An HNH endonuclease from Holdemanella offers a binding site of mixed chemistry. Hydrophobic side chains from a loop and nearby helices lie among lysines and arginines, so a partner has to cover nonpolar surface while accommodating the charges beside it. The binder here is a helical miniprotein of 82 residues. Every structure below is a prediction, and every verdict on binding is drawn from those predictions without any measurement.

Target sequence: MYKSKRSQATDIDLKTRKLVKERDQMCIFCGSTYRIELAHTILSRNNGGLGCEKNLVCACQRCHRIMDSESPKGKKLREIAIKYLERIYGNIDESEVKYNAKSK

Starting binder, the first working design: MGNIARVIKRVEKELGFDDVPPETRKKLKKYARQLKKIEEEIKKGEASEDEEWFERAERLNKVQSGIFKEFRKIRRARRRRQ

This is the structural model for those sequences.
């Protein structure tokens, strides 16, 4: 079974995982290293968000679940994560982190 | 929780080198103090309410991005000297 081009672009390869883990070192919200996941941040995976460093943060499982919820807490964590990435990379336009089938 | 302490140790290790630019050294000293305060708040169980927890998360988040940017400056400076 092979992945589609979209799945390949939105998945997180090993090089990117290592880079993001070295960048963040821990959950950016609480400082835990327990069950760290890489969270799509600017644009969700379901909405075509690339698995790239500008779109990812380290979050423990608990914080990641909250971040992806449609709750007020989730919106707040997402805002925090977006600000974190923007402090690092400057303004990140959504088009920079969105899968585009015509981008060849 | 113990990984805030590891980040503090990494910052202190870098501060031990002579090749850290002066402004980076100043910022890293400030960030290390801020991390120590955050770590103590976590150990004491402070910020048990959601609002205070979010404020602490934002403080940690700001410090972490700051540290990364300063480490990037150090790495760039070292590459130019090679």
């Amino acid at each position: 079974m092979y992945k589609s081009k979209r799945s390949q672009a939105t998945d997180i390869d090993l090089k990117t995982r290592k880079l993001v883990k070295e960048r963040d070192q821990m959950c950016i919200f609480c400082g835990s290293t327990y069950r760290i996941e890489l969270a799509h941040t600017i644009l969700s995976r379901n909405n075509g968000g690339l698995g790239c460093e500008k779109n990812l943060v380290c979050a423990c499982q608990r914080c990641h679940r909250i971040m992806d919820s449609e709750s007020p807490k989730g919106k707040k964590l997402r805002e925090i994560a977006i600000k974190y990435l923007e402090r690092i990379y400057g303004n990140i336009d959504e088009s920079e982190v969105k899968y585009n089938a015509k981008s060849k | 929780m113990g990984n805030i302490a590891r980040v503090i140790k990494r910052v202190e290790k870098e501060l031990g080198f002579d090749d850290v630019p002066p402004e980076t050294r100043k910022k890293l000293k400030k960030y290390a103090r801020q991390l120590k305060k955050i770590e103590e708040e976590i150990k004491k169980g402070e910020a048990s309410e959601d609002e205070e927890w979010f404020e602490r998360a934002e403080r940690l988040n700001k410090v972490q991005s700051g540290i990364f940017k300063e480490f990037r400056k150090i790495r760039r400076a070292r590459r130019r000297r090679q």

The first design changes lysine 62 to glutamate, and it comes out level in the prediction. In the binder's third helix, either side chain rests against target Arg87. Reversing the charge might seem attractive, but no salt bridge appears, and binder Asn61 loses its hydrogen bond to that arginine. Lys62 stays.

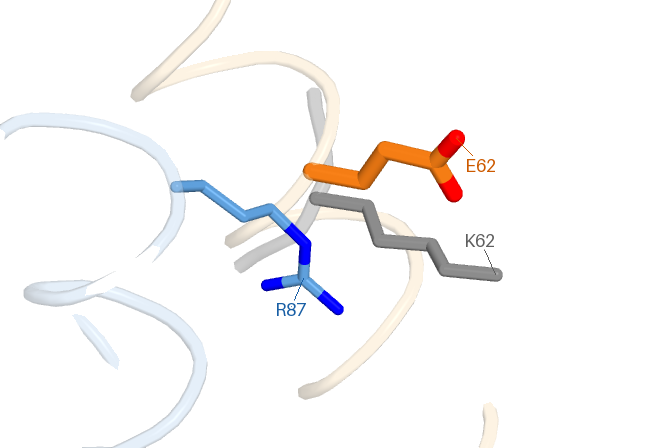
Binder lysine 62 to glutamate beside target Arg87, with the old side chain gray, the new one orange and the target blue. Only one of the repeated predictions is pictured each time, with dashes for its possible hydrogen bonds; the description keeps to bonds found in a majority of the models.

Changing phenylalanine 68 to valine, farther along that helix, is favored by the calculation. Valine meets the same target residues, Arg23 and Ile88. Binder Gln64 now reaches target Tyr84, and binder Arg72 trades a hydrogen bond to the Ile88 backbone for contact with target Tyr89. The smaller hydrophobe may let the helix settle more comfortably. This becomes the working design.

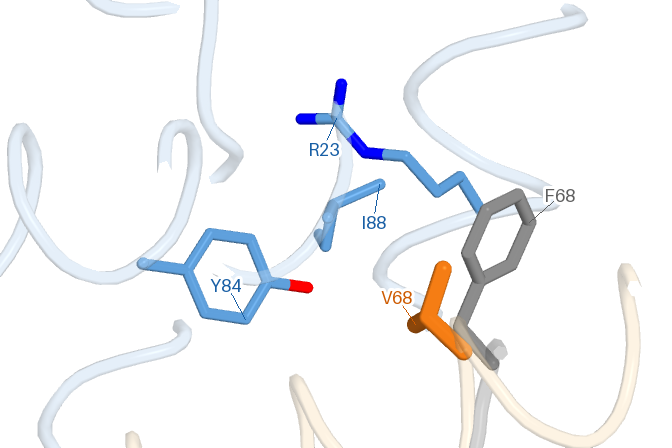
Binder phenylalanine 68 to valine, with target Arg23, Tyr84 and Ile88.

Two loop changes come together, isoleucine 4 to proline and serine 48 to aspartate, and the pair is predicted to bind better. Position 4 only grazes target Met26 and Gly31 in either form, while position 48 makes no lasting contact. Binder Asn3 leaves target Thr33 and forms a backbone-to-backbone hydrogen bond with Gly31. Neither change can be credited alone, and both are carried forward.

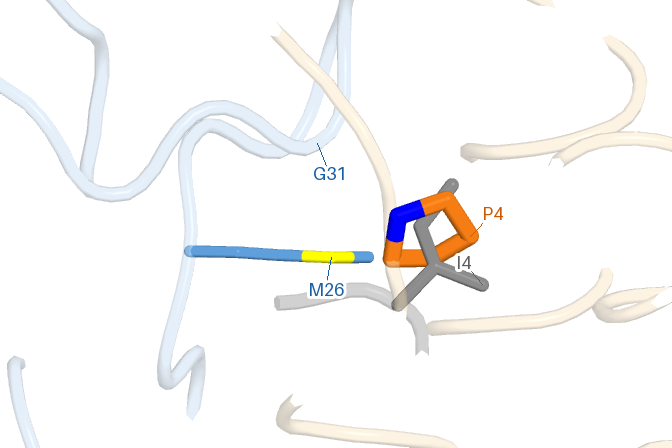
Binder isoleucine 4 to proline, with target Met26 and Gly31.

With asparagine 61 to aspartate, the design falls far behind in the prediction. This third-helix asparagine lies against target Ile80 and Tyr84 and hydrogen-bonds to Arg87. Aspartate makes salt bridges to target Lys83 and Arg87 but loses Tyr84, and the binder repositions, pulling its Val7 off target Gln25 and Met26. The ion pairs apparently cannot repay the disturbed packing. Asn61 stays.

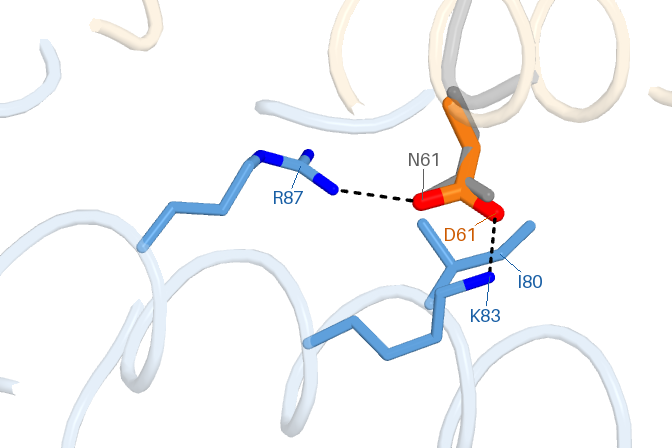
Binder asparagine 61 to aspartate, with the old binder laid onto the new pose, near target Ile80, Lys83 and Arg87.

Next door, leucine 60 to valine is expected to hurt. Leucine covers Met26 and Cys30 in the target's loop, whereas valine touches Phe29 instead. The shorter branch probably cannot span this hydrophobic stretch, and leucine is retained.

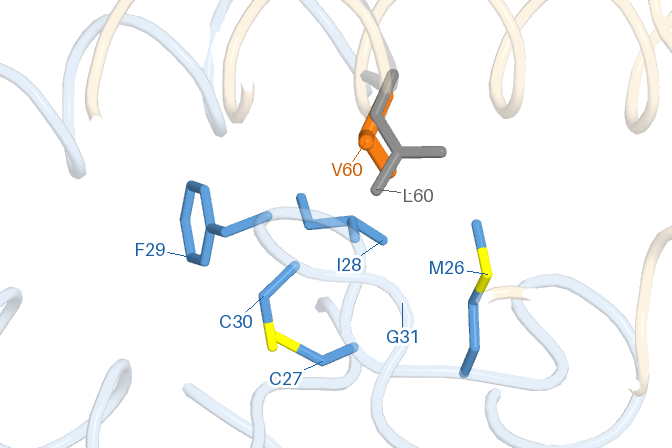
Binder leucine 60 to valine, beside the target's Met26 through Gly31.

Asparagine 61 to glutamine leaves predicted binding about where it was. The longer amide keeps target Ile80 and Tyr84 but drops the hydrogen bond to Arg87, while binder Glu58 pairs with target Lys83. That hydrogen bond seems replaceable. The working design is unchanged.

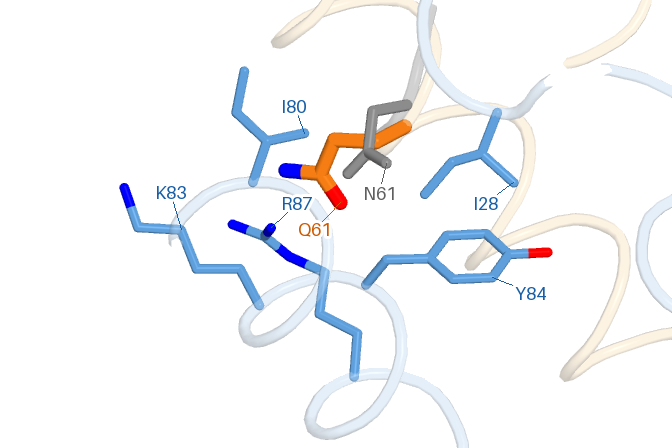
Binder asparagine 61 to glutamine, with target Ile80, Tyr84 and Arg87 among the neighbors.

The next design combines glutamate 49 to arginine with glutamate 58 to leucine, and the calculation shows no clear preference. In its loop, binder Glu49 touches target Ile66 and Lys73, with a backbone hydrogen bond to the latter; arginine holds neither. On the third helix, leucine only brushes target Ile80, where glutamate sat firmly. The contacts do not explain why these losses are tolerated. Neither change is kept.

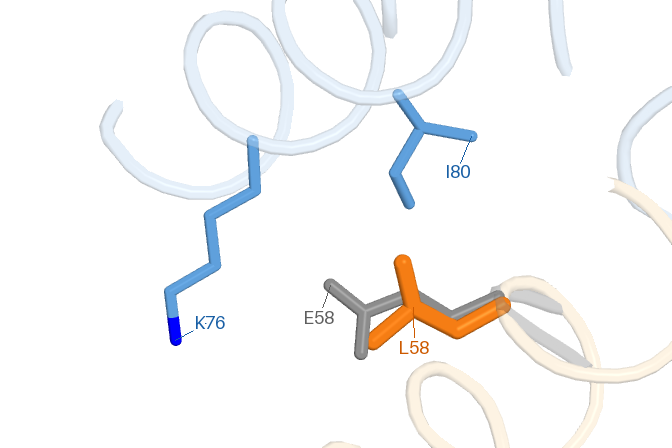
Binder glutamate 58 to leucine, with target Lys76 and Ile80.

Serine 65 to aspartate is strongly disfavored by the calculation. The small third-helix serine nestles against target Tyr84, Arg87 and Ile88. Aspartate forms a salt bridge with Arg87 but gives up the other two, and the binder slides into a different placement. A larger, charged group seems to fit this partly nonpolar spot poorly, so serine remains.

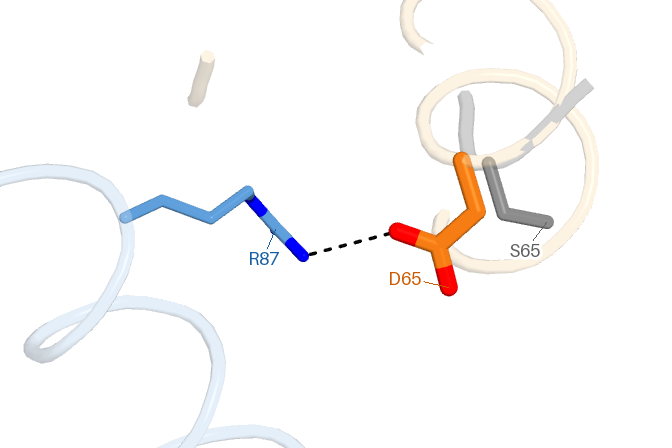
Binder serine 65 to aspartate, with the old binder laid onto the new pose, beside target Arg87.

One helical turn along, lysine 69 to leucine is expected to make little difference. Leucine keeps target Ile88 and lets go of Arg87, while binder Arg72 recovers its hydrogen bond to the Ile88 backbone. These shifts may offset each other. Lys69 stays.

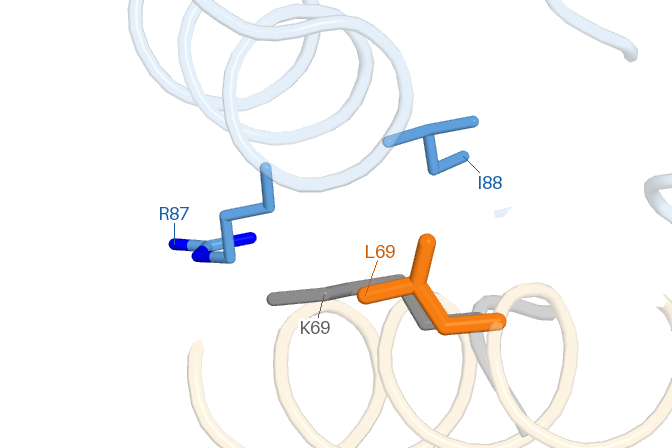
Binder lysine 69 to leucine, with target Arg87 and Ile88.

Alanine 57 to tyrosine is predicted to bind far worse. The alanine methyl sits against target Phe29, and with tyrosine there the binder can no longer be placed reliably. Most likely the third helix lies too close to the target to admit a ring. Alanine is retained.

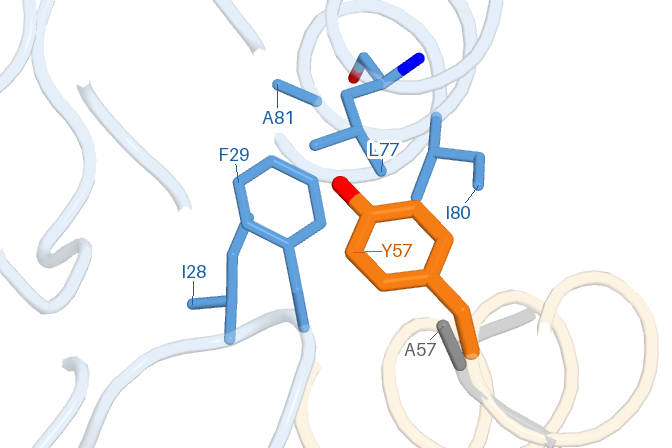
Binder alanine 57 to tyrosine, with the variant laid onto the earlier design's pose, near target Ile28, Phe29, Leu77 and Ile80.

Asparagine 61 to threonine comes out ahead in the prediction. Threonine gives up the hydrogen bond to target Arg87, keeps Ile80 and Tyr84, and adds Ile28. Its methyl-bearing, neutral side chain plausibly suits this hydrophobic cluster better than an amide or an acid. Elsewhere, binder Arg6 meets target Gln25, binder Glu58 pairs with target Lys83, and the backbone bond from binder Asn3 moves to target Cys30. Thr61 joins the working design.

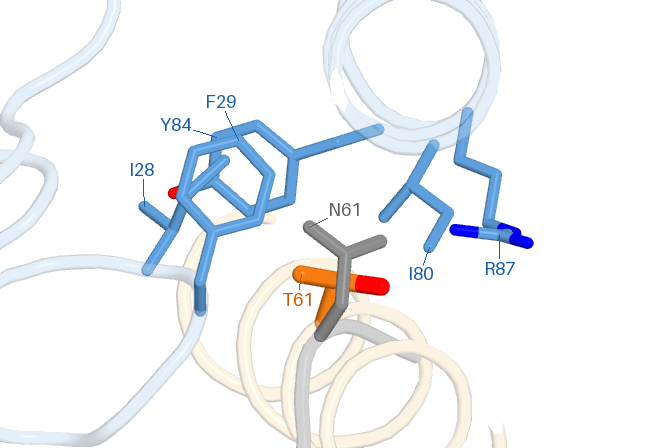
Binder asparagine 61 to threonine, with target Ile28, Ile80, Tyr84 and Arg87.

On this new background, lysine 69 to leucine again ties in the prediction. Lysine here both touches target Arg87 and hydrogen-bonds to its backbone, while leucine retains only Ile88. The Arg87 contacts appear to add little, and the change is set aside.

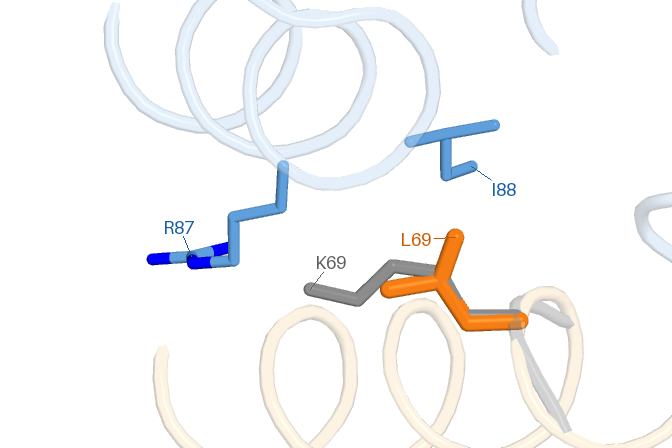
Binder lysine 69 to leucine in the threonine-bearing design, with target Arg87 and Ile88.

In the first helix, arginine 10 to serine is expected neither to help nor to hurt. Arginine leans on target Gln25, and serine hydrogen-bonds to it instead. Either polar group seems adequate here. Arg10 stays.

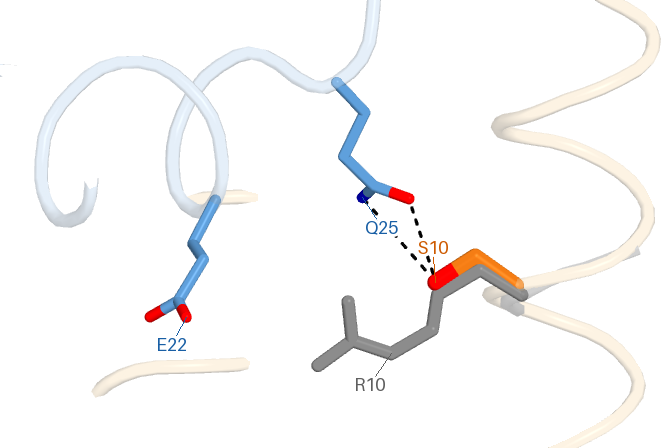
Binder arginine 10 to serine, with target Glu22 and Gln25.

The calculation heavily disfavors glutamine 64 to aspartate. From the third helix, glutamine hydrogen-bonds to the backbone of target Arg23 and Asp24 while lying against Met26 and Tyr84. With aspartate, no dependable arrangement of the complex emerges. It is shorter and lacks the amide's hydrogen-bond donor, which probably leaves a charge stranded near backbone carbonyls. Glutamine remains.

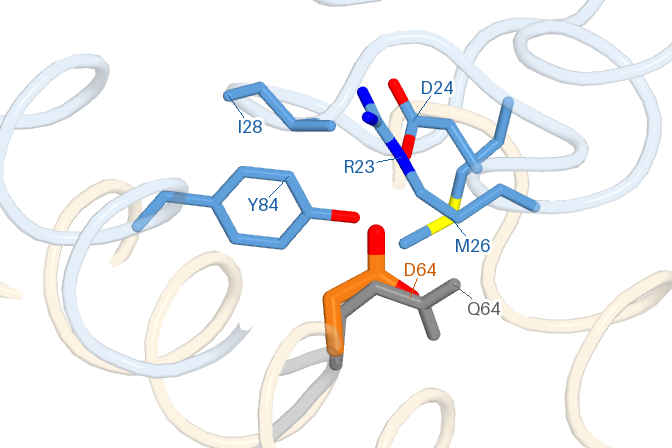
Binder glutamine 64 to aspartate, with the variant laid onto the earlier design's pose, near target Arg23, Asp24, Met26 and Tyr84.

Leucine 60 to methionine is predicted to bind about as well. Methionine preserves the contacts with target Met26 and Cys30 and adds Phe29. Taken with valine, this suggests that reaching the first two matters more than touching Phe29. Leucine stays.

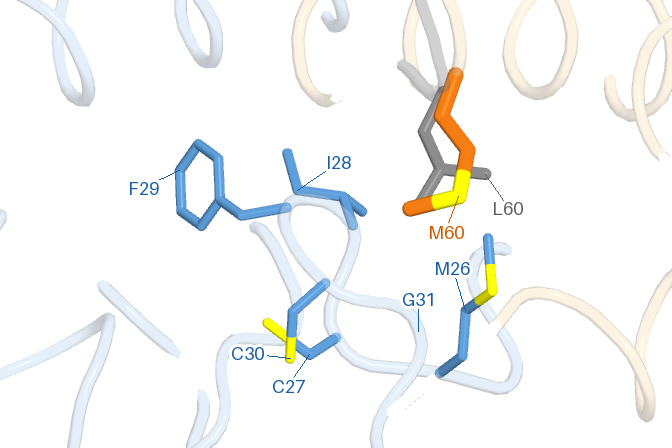
Binder leucine 60 to methionine, beside the target's Met26 through Gly31.

Serine 65 to histidine lands far behind in the prediction. The ring still meets target Arg87 and Ile88 but loses Tyr84, and binder Glu58 and Thr61 come away from target Ile80. Since aspartate also lost Tyr84, limited room is a plausible shared cause. Serine is retained.

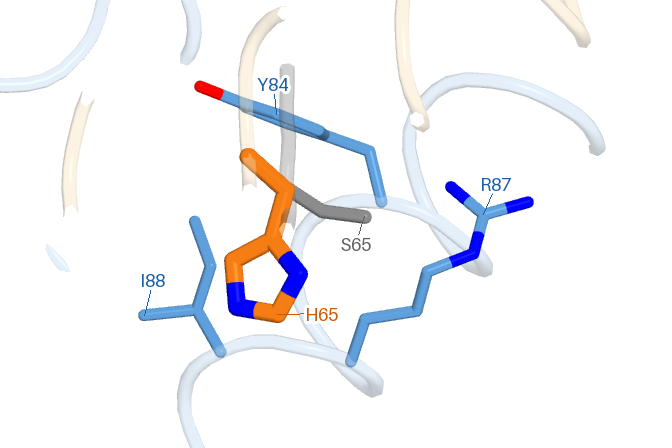
Binder serine 65 to histidine, with target Tyr84, Arg87 and Ile88.

The best design overall carries Pro4, Asp48, Thr61 and Val68. It is predicted to bind far better than the starting binder, and its interface is modelled with confidence.

Final binder: MGNPARVIKRVEKELGFDDVPPETRKKLKKYARQLKKIEEEIKKGEADEDEEWFERAERLTKVQSGIVKEFRKIRRARRRRQ

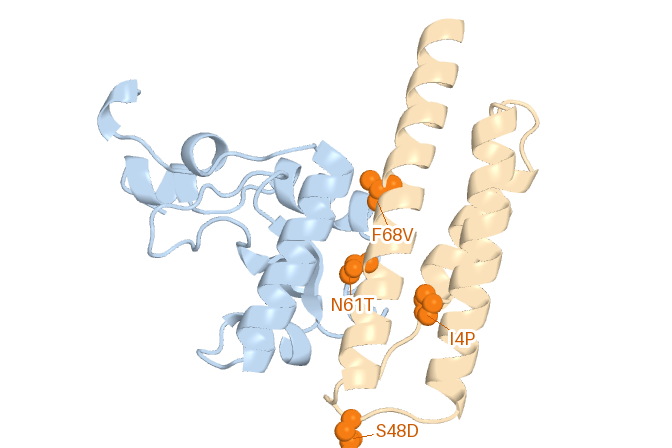
The whole final complex, with the target pale blue, the binder pale orange and side chains that differ from the start as orange spheres.

For this target, the predictions favor a closely seated third helix carrying neutral side chains of carefully matched size. On the binder, that means a small residue at 57 against target Phe29, leucine or methionine at 60 across target Met26 and Cys30, and threonine at 61 among target Ile28, Ile80 and Tyr84. Glutamine at 64 ties into the target backbone, serine at 65 fits beside target Tyr84, and valine is preferred to phenylalanine at 68. Binder Trp53 and Phe54 cover target Leu77 and its neighbors, though neither was varied, and binder positions 10, 62 and 69 tolerate the changes tried. The predictions argue against rings at binder positions 57 and 65, a shortened side chain at 60, and aspartate at 61, 64 or 65, even where it can form a salt bridge with the target.